# Side-chain replacements in a minibinder against a DinB family protein

The target was a DinB family protein from Actinocatenispora comari.

Target sequence: MIDTPYAASERDMLLAYLRRQRELVCWKVTGLDDEAARKTSTASGLTIHWLVWHLGGAEYWWLSCRLGGQSPEDGDPGLDPDTATLAELVNDYRNECRRSDEIIAAHQLDDVAADGPPQTLRWMLQHLIEETSRHLGHLDLLCEQADGRTGEAPE

Starting minibinder: MKRWKYPVAEELLEQYARANGIERFQSPEQILAALRELSGKLPGFTEEDKEEIAELYMKELQA

Co-folded model of the target and the binder:
């Protein structure tokens, strides 16, 4: 599990926090029985499968597409959260995170999105940390409902 | 719906809400109306995409 440093450059600190959230998402859901996962949802209807699928989409959209210039149509794997297994969705999320890291490595914090509103890499990293952590909180509660698993991080 | 379409719509709905003084969307129907007004910024989004996005966005707001 990635430990976040107490002191580092802004870039290294942002990357450490984002990578930690990604690792925690994967840790939380790995090995969860697919049928058990599908029996839980928030009162409004969000599911474990949808949350993992959505987080992969956020990585893809902000980093591969907005920063890296990837055409959105060209990189979509076609997975459907209503039919894909959780293992397939986790693997897709990991693949998107690897692609994100390649894009991040080619850019500076002040580089702006390839098109559209001029969000910077700095902004995108902070946004993804926030969004991933918020949805990790949703996953914590849903996974506890699904099979009783708890904890904020592996030991 | 293709997974990249959801975060596109999310970004535009936040901007729409800010521009129109909406503190919180109240229903999927309100969100769908906003997406229809935003259609010029959503090339390639079908009506089915917009309907699905409106339902999902409301679910996320309520979570």
């Amino acid at each position: 599990m990635i430990d976040t440093p107490y002191a580092a450059s802004e870039r290294d600190m942002l990357l450490a926090y984002l990578r930690r959230q990604r690792e925690l998402v994967c840790w939380k859901v790995t090995g969860l029985d697919d049928e058990a996962a599908r029996k839980t949802s928030t009162a409004s209807g969000l599911t474990i499968h949808w949350l993992v699928w959505h987080l992969g989409g956020a990585e893809y959209w902000w980093l591969s597409c907005r920063l890296g210039g990837q055409s959105p149509e060209d990189g979509d794997p076609g997975l459907d959260p209503d039919t894909a297994t959780l293992a397939e969705l986790v693997n897709d999320y990991r693949n998107e995170c690897r692609r994100s890291d390649e894009i991040i490595a080619a850019h500076q914090l002040d580089d702006v999105a390839a098109d559209g509103p001029p969000q910077t890499l700095r902004w995108m990293l902070q946004h993804l940390i926030e969004e991933t952590s918020r949805h990790l909180g949703h996953l914590d509660l849903l996974c506890e409902q699904a099979d009783g698993r708890t904890g904020e991080a592996p030991e | 719906m293709k997974r990249w379409k959801y975060p596109v719509a999310e970004e535009l709905l936040e901007q729409y809400a800010r521009a129109n003084g909406i503190e919180r969307f109240q229903s999927p129907e309100q969100i769908l109306a906003a997406l229809r007004e935003l259609s010029g910024k959503l090339p390639g989004f079908t009506e089915e995409d917009k309907e699905e996005i409106a339902e999902l966005y409301m679910k996320e707001l309520q979570a």

All structures and binding changes below were computational predictions, and none was measured experimentally.

## The binder's C-terminal end

The first variant put glutamine in place of Glu60 and tyrosine in place of Ala63. Glu60, in binder helix 3, had hydrogen-bonded to target His135 near the like-charged Glu131, while the terminal Ala63 had rested against target Leu46. This variant was predicted to bind less strongly than the starting design, which remained the current lead. Tyr63 reached target Thr42, Arg134 and His138, but Gln60 only grazed the surface, and binder Lys59 lost its backbone hydrogen bond to target Ser44. The lost bonds may have outweighed the added contact.

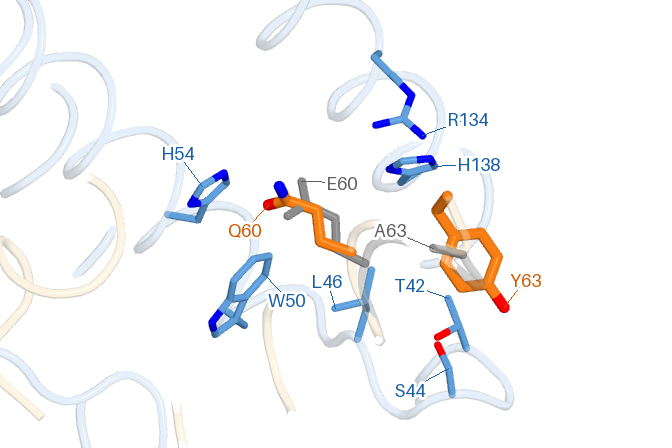
Glutamine in place of Glu60 and tyrosine in place of Ala63 near target Leu46, Arg134 and His138, with old side chains gray, new ones orange and target residues blue. These views use one predicted model apiece and draw its polar contacts as dashes; the text counts only contacts that most of the models share.

Next came tryptophan in place of Lys59, which had lain along the target's Ser44, Gly45 and Leu46 loop. With this replacement, predicted binding got worse. The model could not place the binder reliably, so a poor fit of the bulky ring remained only a guess.

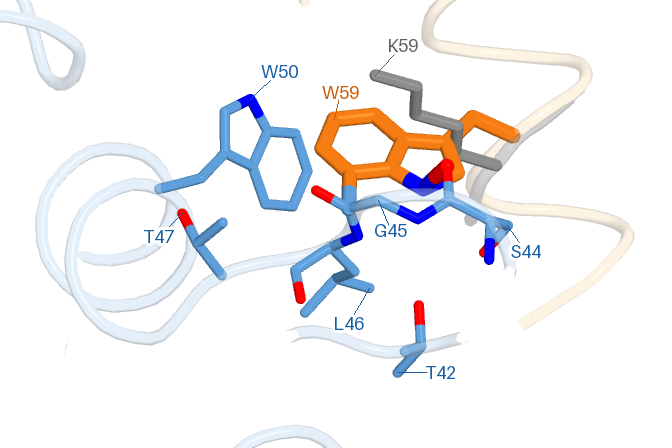
Tryptophan in place of Lys59, beside target Ser44, Gly45 and Leu46.

## Helix 1 and the target's aromatic surface

Valine in place of Arg3 was paired with leucine in place of Glu60, the partner of target His135. Arg3 had stretched across target Trp53, Gly56, Gly57 and Pro77 and formed salt bridges with Asp92 and Glu96. The pair was expected to weaken binding. No dependable pose emerged. Neither hydrocarbon side chain could supply the original polar interactions, but their separate costs were unknown.

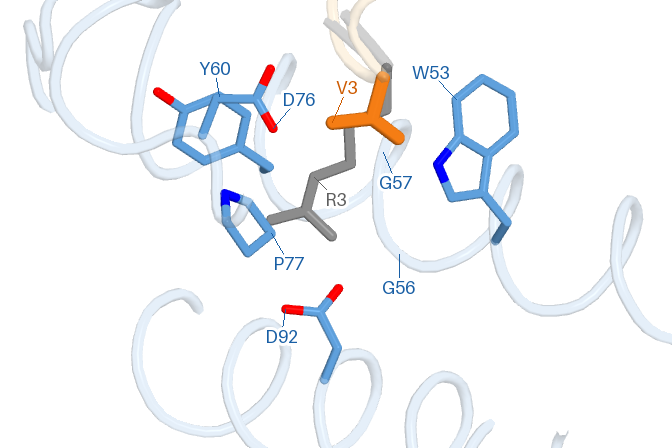
Valine in place of Arg3, with target Trp53, Pro77 and Asp92.

Glutamine in place of Tyr6 removed a ring that had leaned on target Trp50 and His54. The Gln6 variant was computed to bind less strongly. Its position on the target was uncertain, though a flexible amide seemed a poor substitute for contact between aromatic rings.

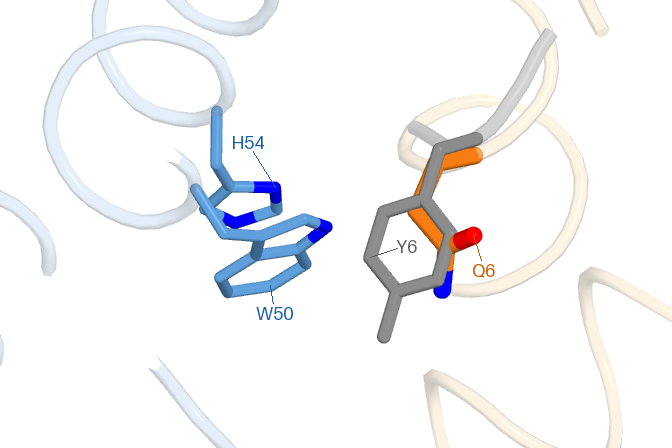
Glutamine in place of Tyr6, beside target Trp50 and His54.

Glutamine in place of Glu11 neutralized a residue that had touched target Trp62, formed a salt bridge with Arg66 and hydrogen-bonded to Gln119. Here, predicted binding stayed about where it was, and the current lead was kept. Gln11 retained only the Trp62 contact, suggesting that glutamate's polar interactions had brought little net benefit.

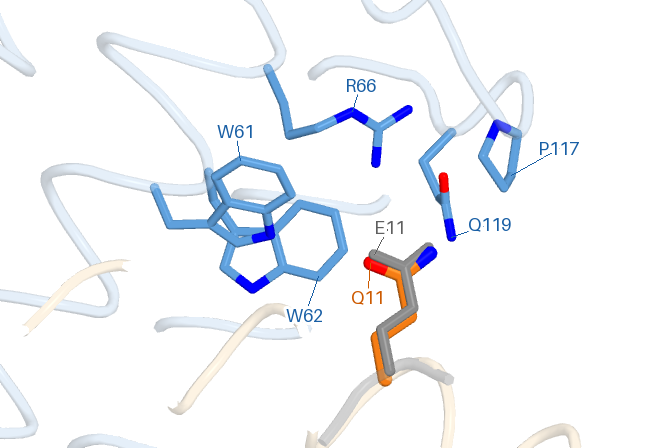
Glutamine in place of Glu11, with target Trp62, Arg66 and Gln119.

Arginine in place of Tyr6 and aspartate in place of Glu11 altered both sites, the first facing target Trp50 and His54, the second Trp62, Arg66 and Gln119. Together they were expected to weaken binding greatly. The modelled complex was too uncertain to show which replacement was responsible.

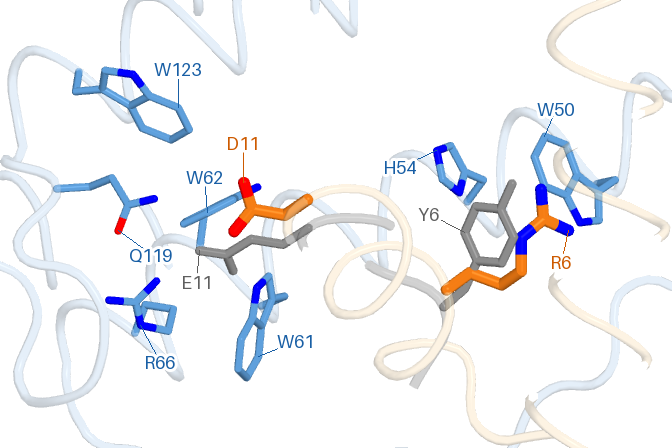
Arginine in place of Tyr6 and aspartate in place of Glu11, with target Trp50, His54, Trp62 and Arg66.

Aspartate in place of Glu11 was then tried alone, shortening the acid that faced target Trp62 and Arg66. The Asp11 variant was predicted to bind more strongly, and it became the current lead. Asp11 kept the Trp62 contact and the Arg66 salt bridge, gave up Gln119, and settled against target Trp61 with a hydrogen bond. The shorter chain apparently positioned its carboxylate better. This also pointed to binder Arg6 as the liability in the preceding pair.

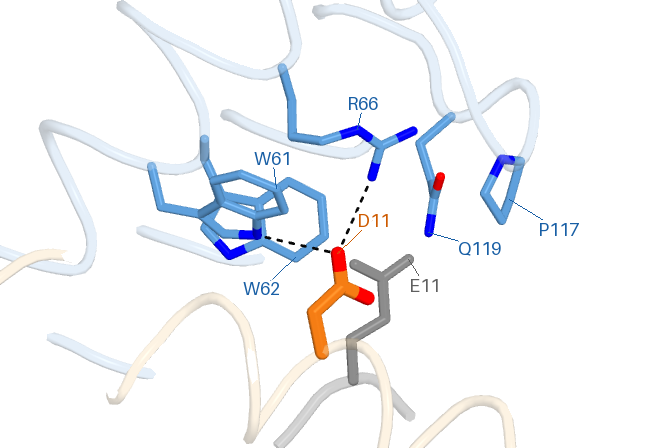
Aspartate in place of Glu11, with target Trp61, Trp62 and Arg66.

Tyrosine in place of Pro7 enlarged a residue that sat against target Gly57 and Trp61 in the current lead. With tyrosine there, computed binding got much worse. Tyr7 added hydrogen bonds to target His54 and contact with Ala58, but binder Asp11 lost its hydrogen bond to Trp61. Binder Trp4 and Leu56 also left target Tyr60 and Trp50, respectively. The large ring may have made room for itself at the expense of the surrounding interface.

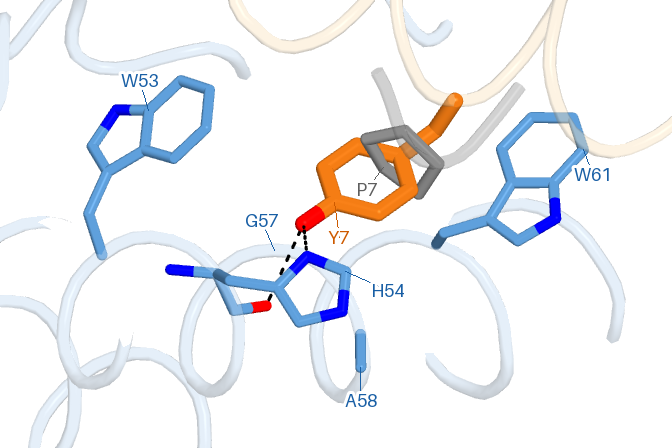
Tyrosine in place of Pro7, with target His54, Gly57, Ala58 and Trp61.

## Helices 1 and 3, the Ser44 loop and the target's histidines

Asparagine in place of Lys59 shortened the side chain lying along target Ser44, Gly45 and Leu46. It was expected to weaken binding. Asn59 gained a hydrogen bond to the Ser44 backbone but no longer covered Gly45 or Leu46. Since tryptophan had also fared poorly, the loop seemed to suit a long, slender side chain.

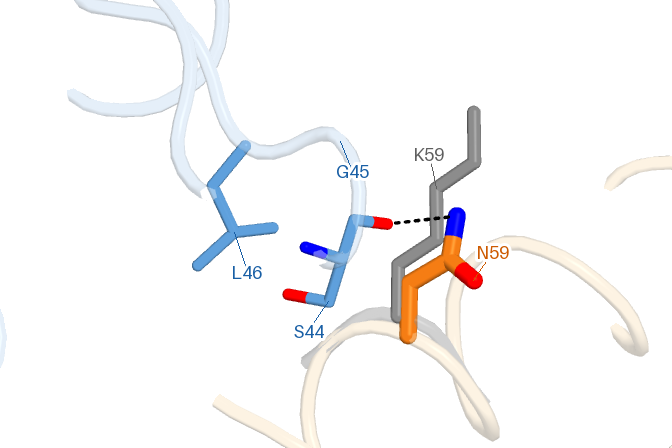
Asparagine in place of Lys59, beside target Ser44, Gly45 and Leu46.

Isoleucine in place of Pro7 came with glutamate in place of Asp11. Pro7 had touched target Gly57 and Trp61, and Asp11 had engaged target Trp61, Trp62 and Arg66. This variant was predicted to bind less strongly. Ile7 kept proline's contacts, whereas Glu11 merely rested on Trp61. Undoing the aspartate could have explained the decline, although other contacts shifted and isoleucine was never tested alone.

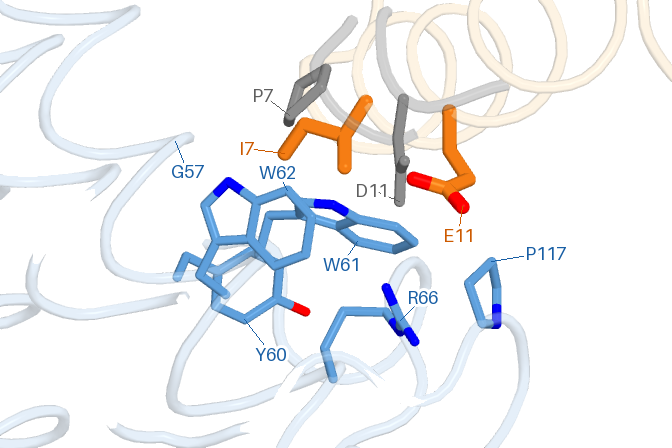
Isoleucine in place of Pro7 and glutamate in place of Asp11, with target Gly57, Trp61, Trp62 and Arg66.

Glutamine in place of Glu10 and asparagine in place of Glu60 removed negative charges near target Glu131. In the current lead, Glu60 had also hydrogen-bonded to target His54 and His135. For this pair, predicted binding got far worse. Gln10 hardly met the target, and Asn60 exchanged the histidines for a hydrogen bond to target Arg134. Binder Lys59 lost its bond to target Ser44, and binder Ala63 left target Leu46. Any relief of repulsion was apparently too small to offset these losses.

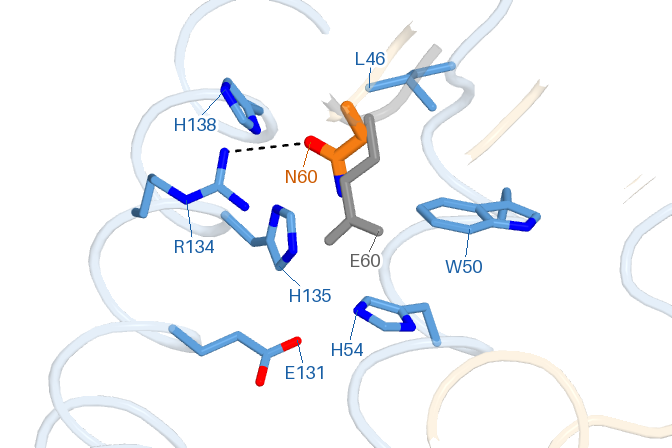
Asparagine in place of Glu60, with target His54, Glu131, Arg134 and His135.

Leucine in place of Glu60, now alone, put a hydrocarbon where the carboxylate had linked target His54 and His135. It was expected to weaken binding sharply. Leu60 touched only target Leu46. Binder Tyr6 lost contact with target Trp50, Asp11 no longer lay against target Trp61, and Lys59 lost its backbone bond. Glutamate's hydrogen bonds therefore seemed to help seat both helices.

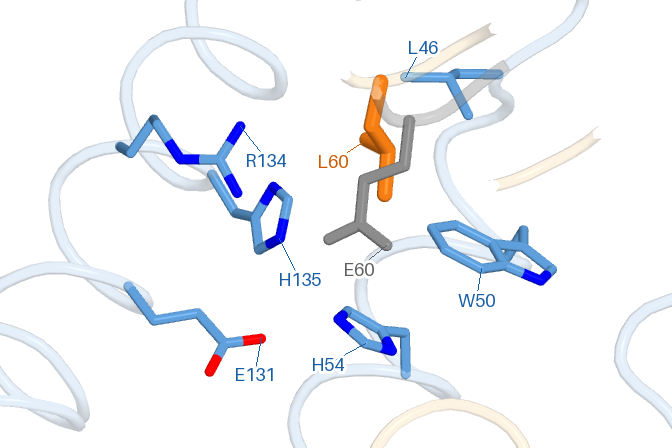
Leucine in place of Glu60, with target Leu46, His54 and His135.

## Helix 1, helix 2 and the chain ends

Glutamate in place of Pro7 was combined with arginine in place of Ser39. Pro7 had lain against target Gly57 and Trp61, while Ser39, in binder helix 2, had made no lasting target contact. This variant was computed to bind much more strongly, and both replacements joined Asp11 in the current lead. Glu7 preserved proline's contacts and hydrogen-bonded to target His54. Binder Arg3 gained a hydrogen bond to the backbone of target Trp53, Trp4 traded target Tyr60 for a backbone bond to Asp76, and Glu60 met target Trp50.

Arg39 still had no steady partner on the target, so Glu7 seemed the likelier contributor, though no variant separated them. Unlike tyrosine, glutamate reached His54 without costing Asp11 its hydrogen bond.

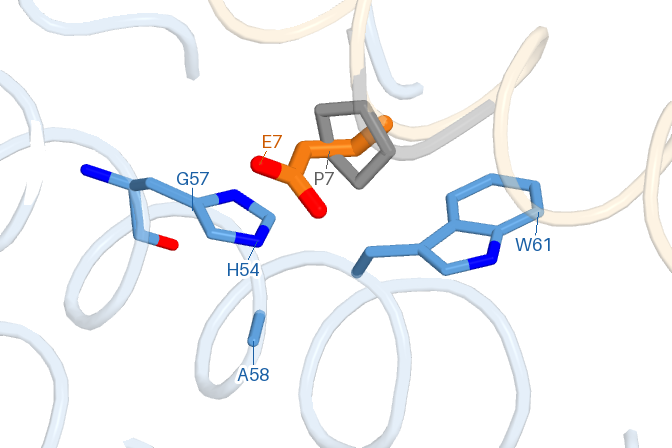
Glutamate in place of Pro7, with target His54, Gly57 and Trp61.

Lysine in place of Trp4 removed a ring that had covered target Pro72, Glu73 and Asp76. With lysine, modelled binding got much worse. Lys4 still touched Pro72 and formed a salt bridge with Glu73, but lost both the contact and the backbone hydrogen bond with Asp76. The charge pair seemed unable to make up for the broad indole surface.

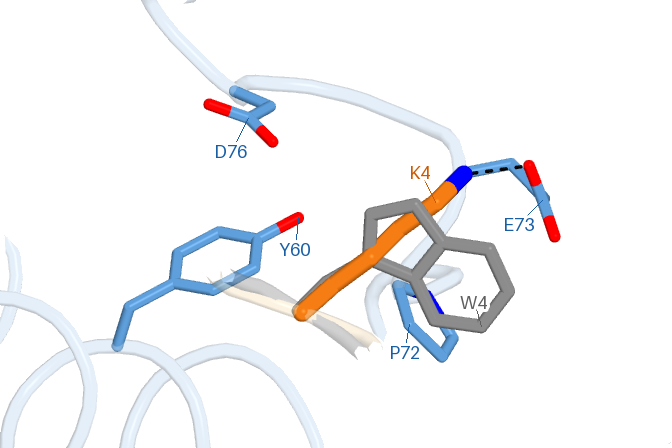
Lysine in place of Trp4, with target Pro72, Glu73 and Asp76.

Glycine in place of Asp11 deleted the side chain that had engaged target Trp61, Trp62 and Arg66. It was expected to weaken binding. Gly11 only brushed Trp61, so the missing interactions were a likely cause, perhaps compounded by glycine's tendency to loosen helices.

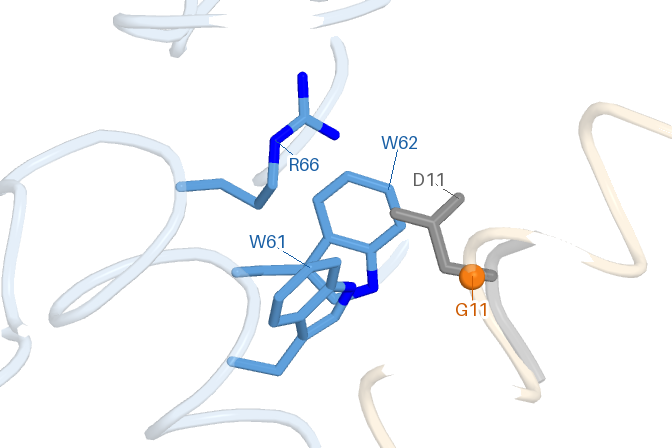
Glycine in place of Asp11, with target Trp61, Trp62 and Arg66.

Phenylalanine went in place of both Met1, which had skimmed target Trp53, and Ala63, which had touched target Leu46 and His138. This variant was predicted to bind far less strongly. Phe1 remained peripheral, while Phe63 added target Thr42 and Leu51, and binder Glu60 lost its close fit against target His135. A bulky C-terminus may have disturbed helix 3, but the contacts did not fully explain so large a drop.

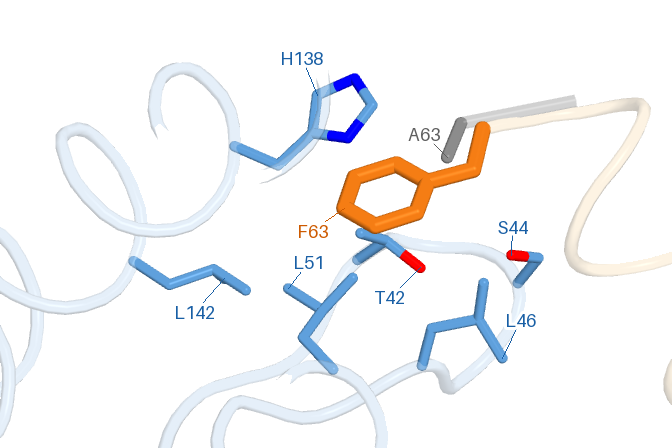
Phenylalanine in place of Ala63, with target Thr42, Leu46, Leu51 and His138.

## The whole interface

The best design carried Glu7, Asp11 and Arg39. Its interface was modelled with confidence, and it was predicted to bind far more strongly than the starting design.

Final sequence: MKRWKYEVAEDLLEQYARANGIERFQSPEQILAALRELRGKLPGFTEEDKEEIAELYMKELQA

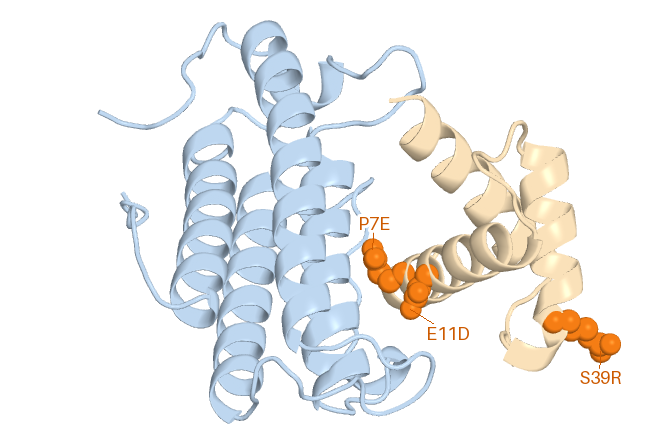
The final complex, with the target pale blue, the binder pale orange and the side chains that differ from the start as orange spheres.

In binder helix 1, the predictions favored arginine at position 3 for target Asp92 and Glu96, tryptophan at 4 against target Pro72, Glu73 and Asp76, and tyrosine at 6 against target Trp50 and His54. They preferred glutamate at 7, tested only alongside Arg39, to reach target His54, and the short acid aspartate at 11 beside target Trp61, Trp62 and Arg66. At the C-terminal end, they favored a slender lysine at 59 along the target's Ser44 loop and glutamate at 60 between target His54 and His135, despite nearby Glu131.

The predictions argued against removing the rings at binder positions 4 and 6 or the carboxylate at 60, and against large aromatics at 7 and 59. Aromatics at 63 also fared poorly, though only paired replacements tested them. New local contacts generally brought no predicted gain when established hydrogen bonds were lost along the way.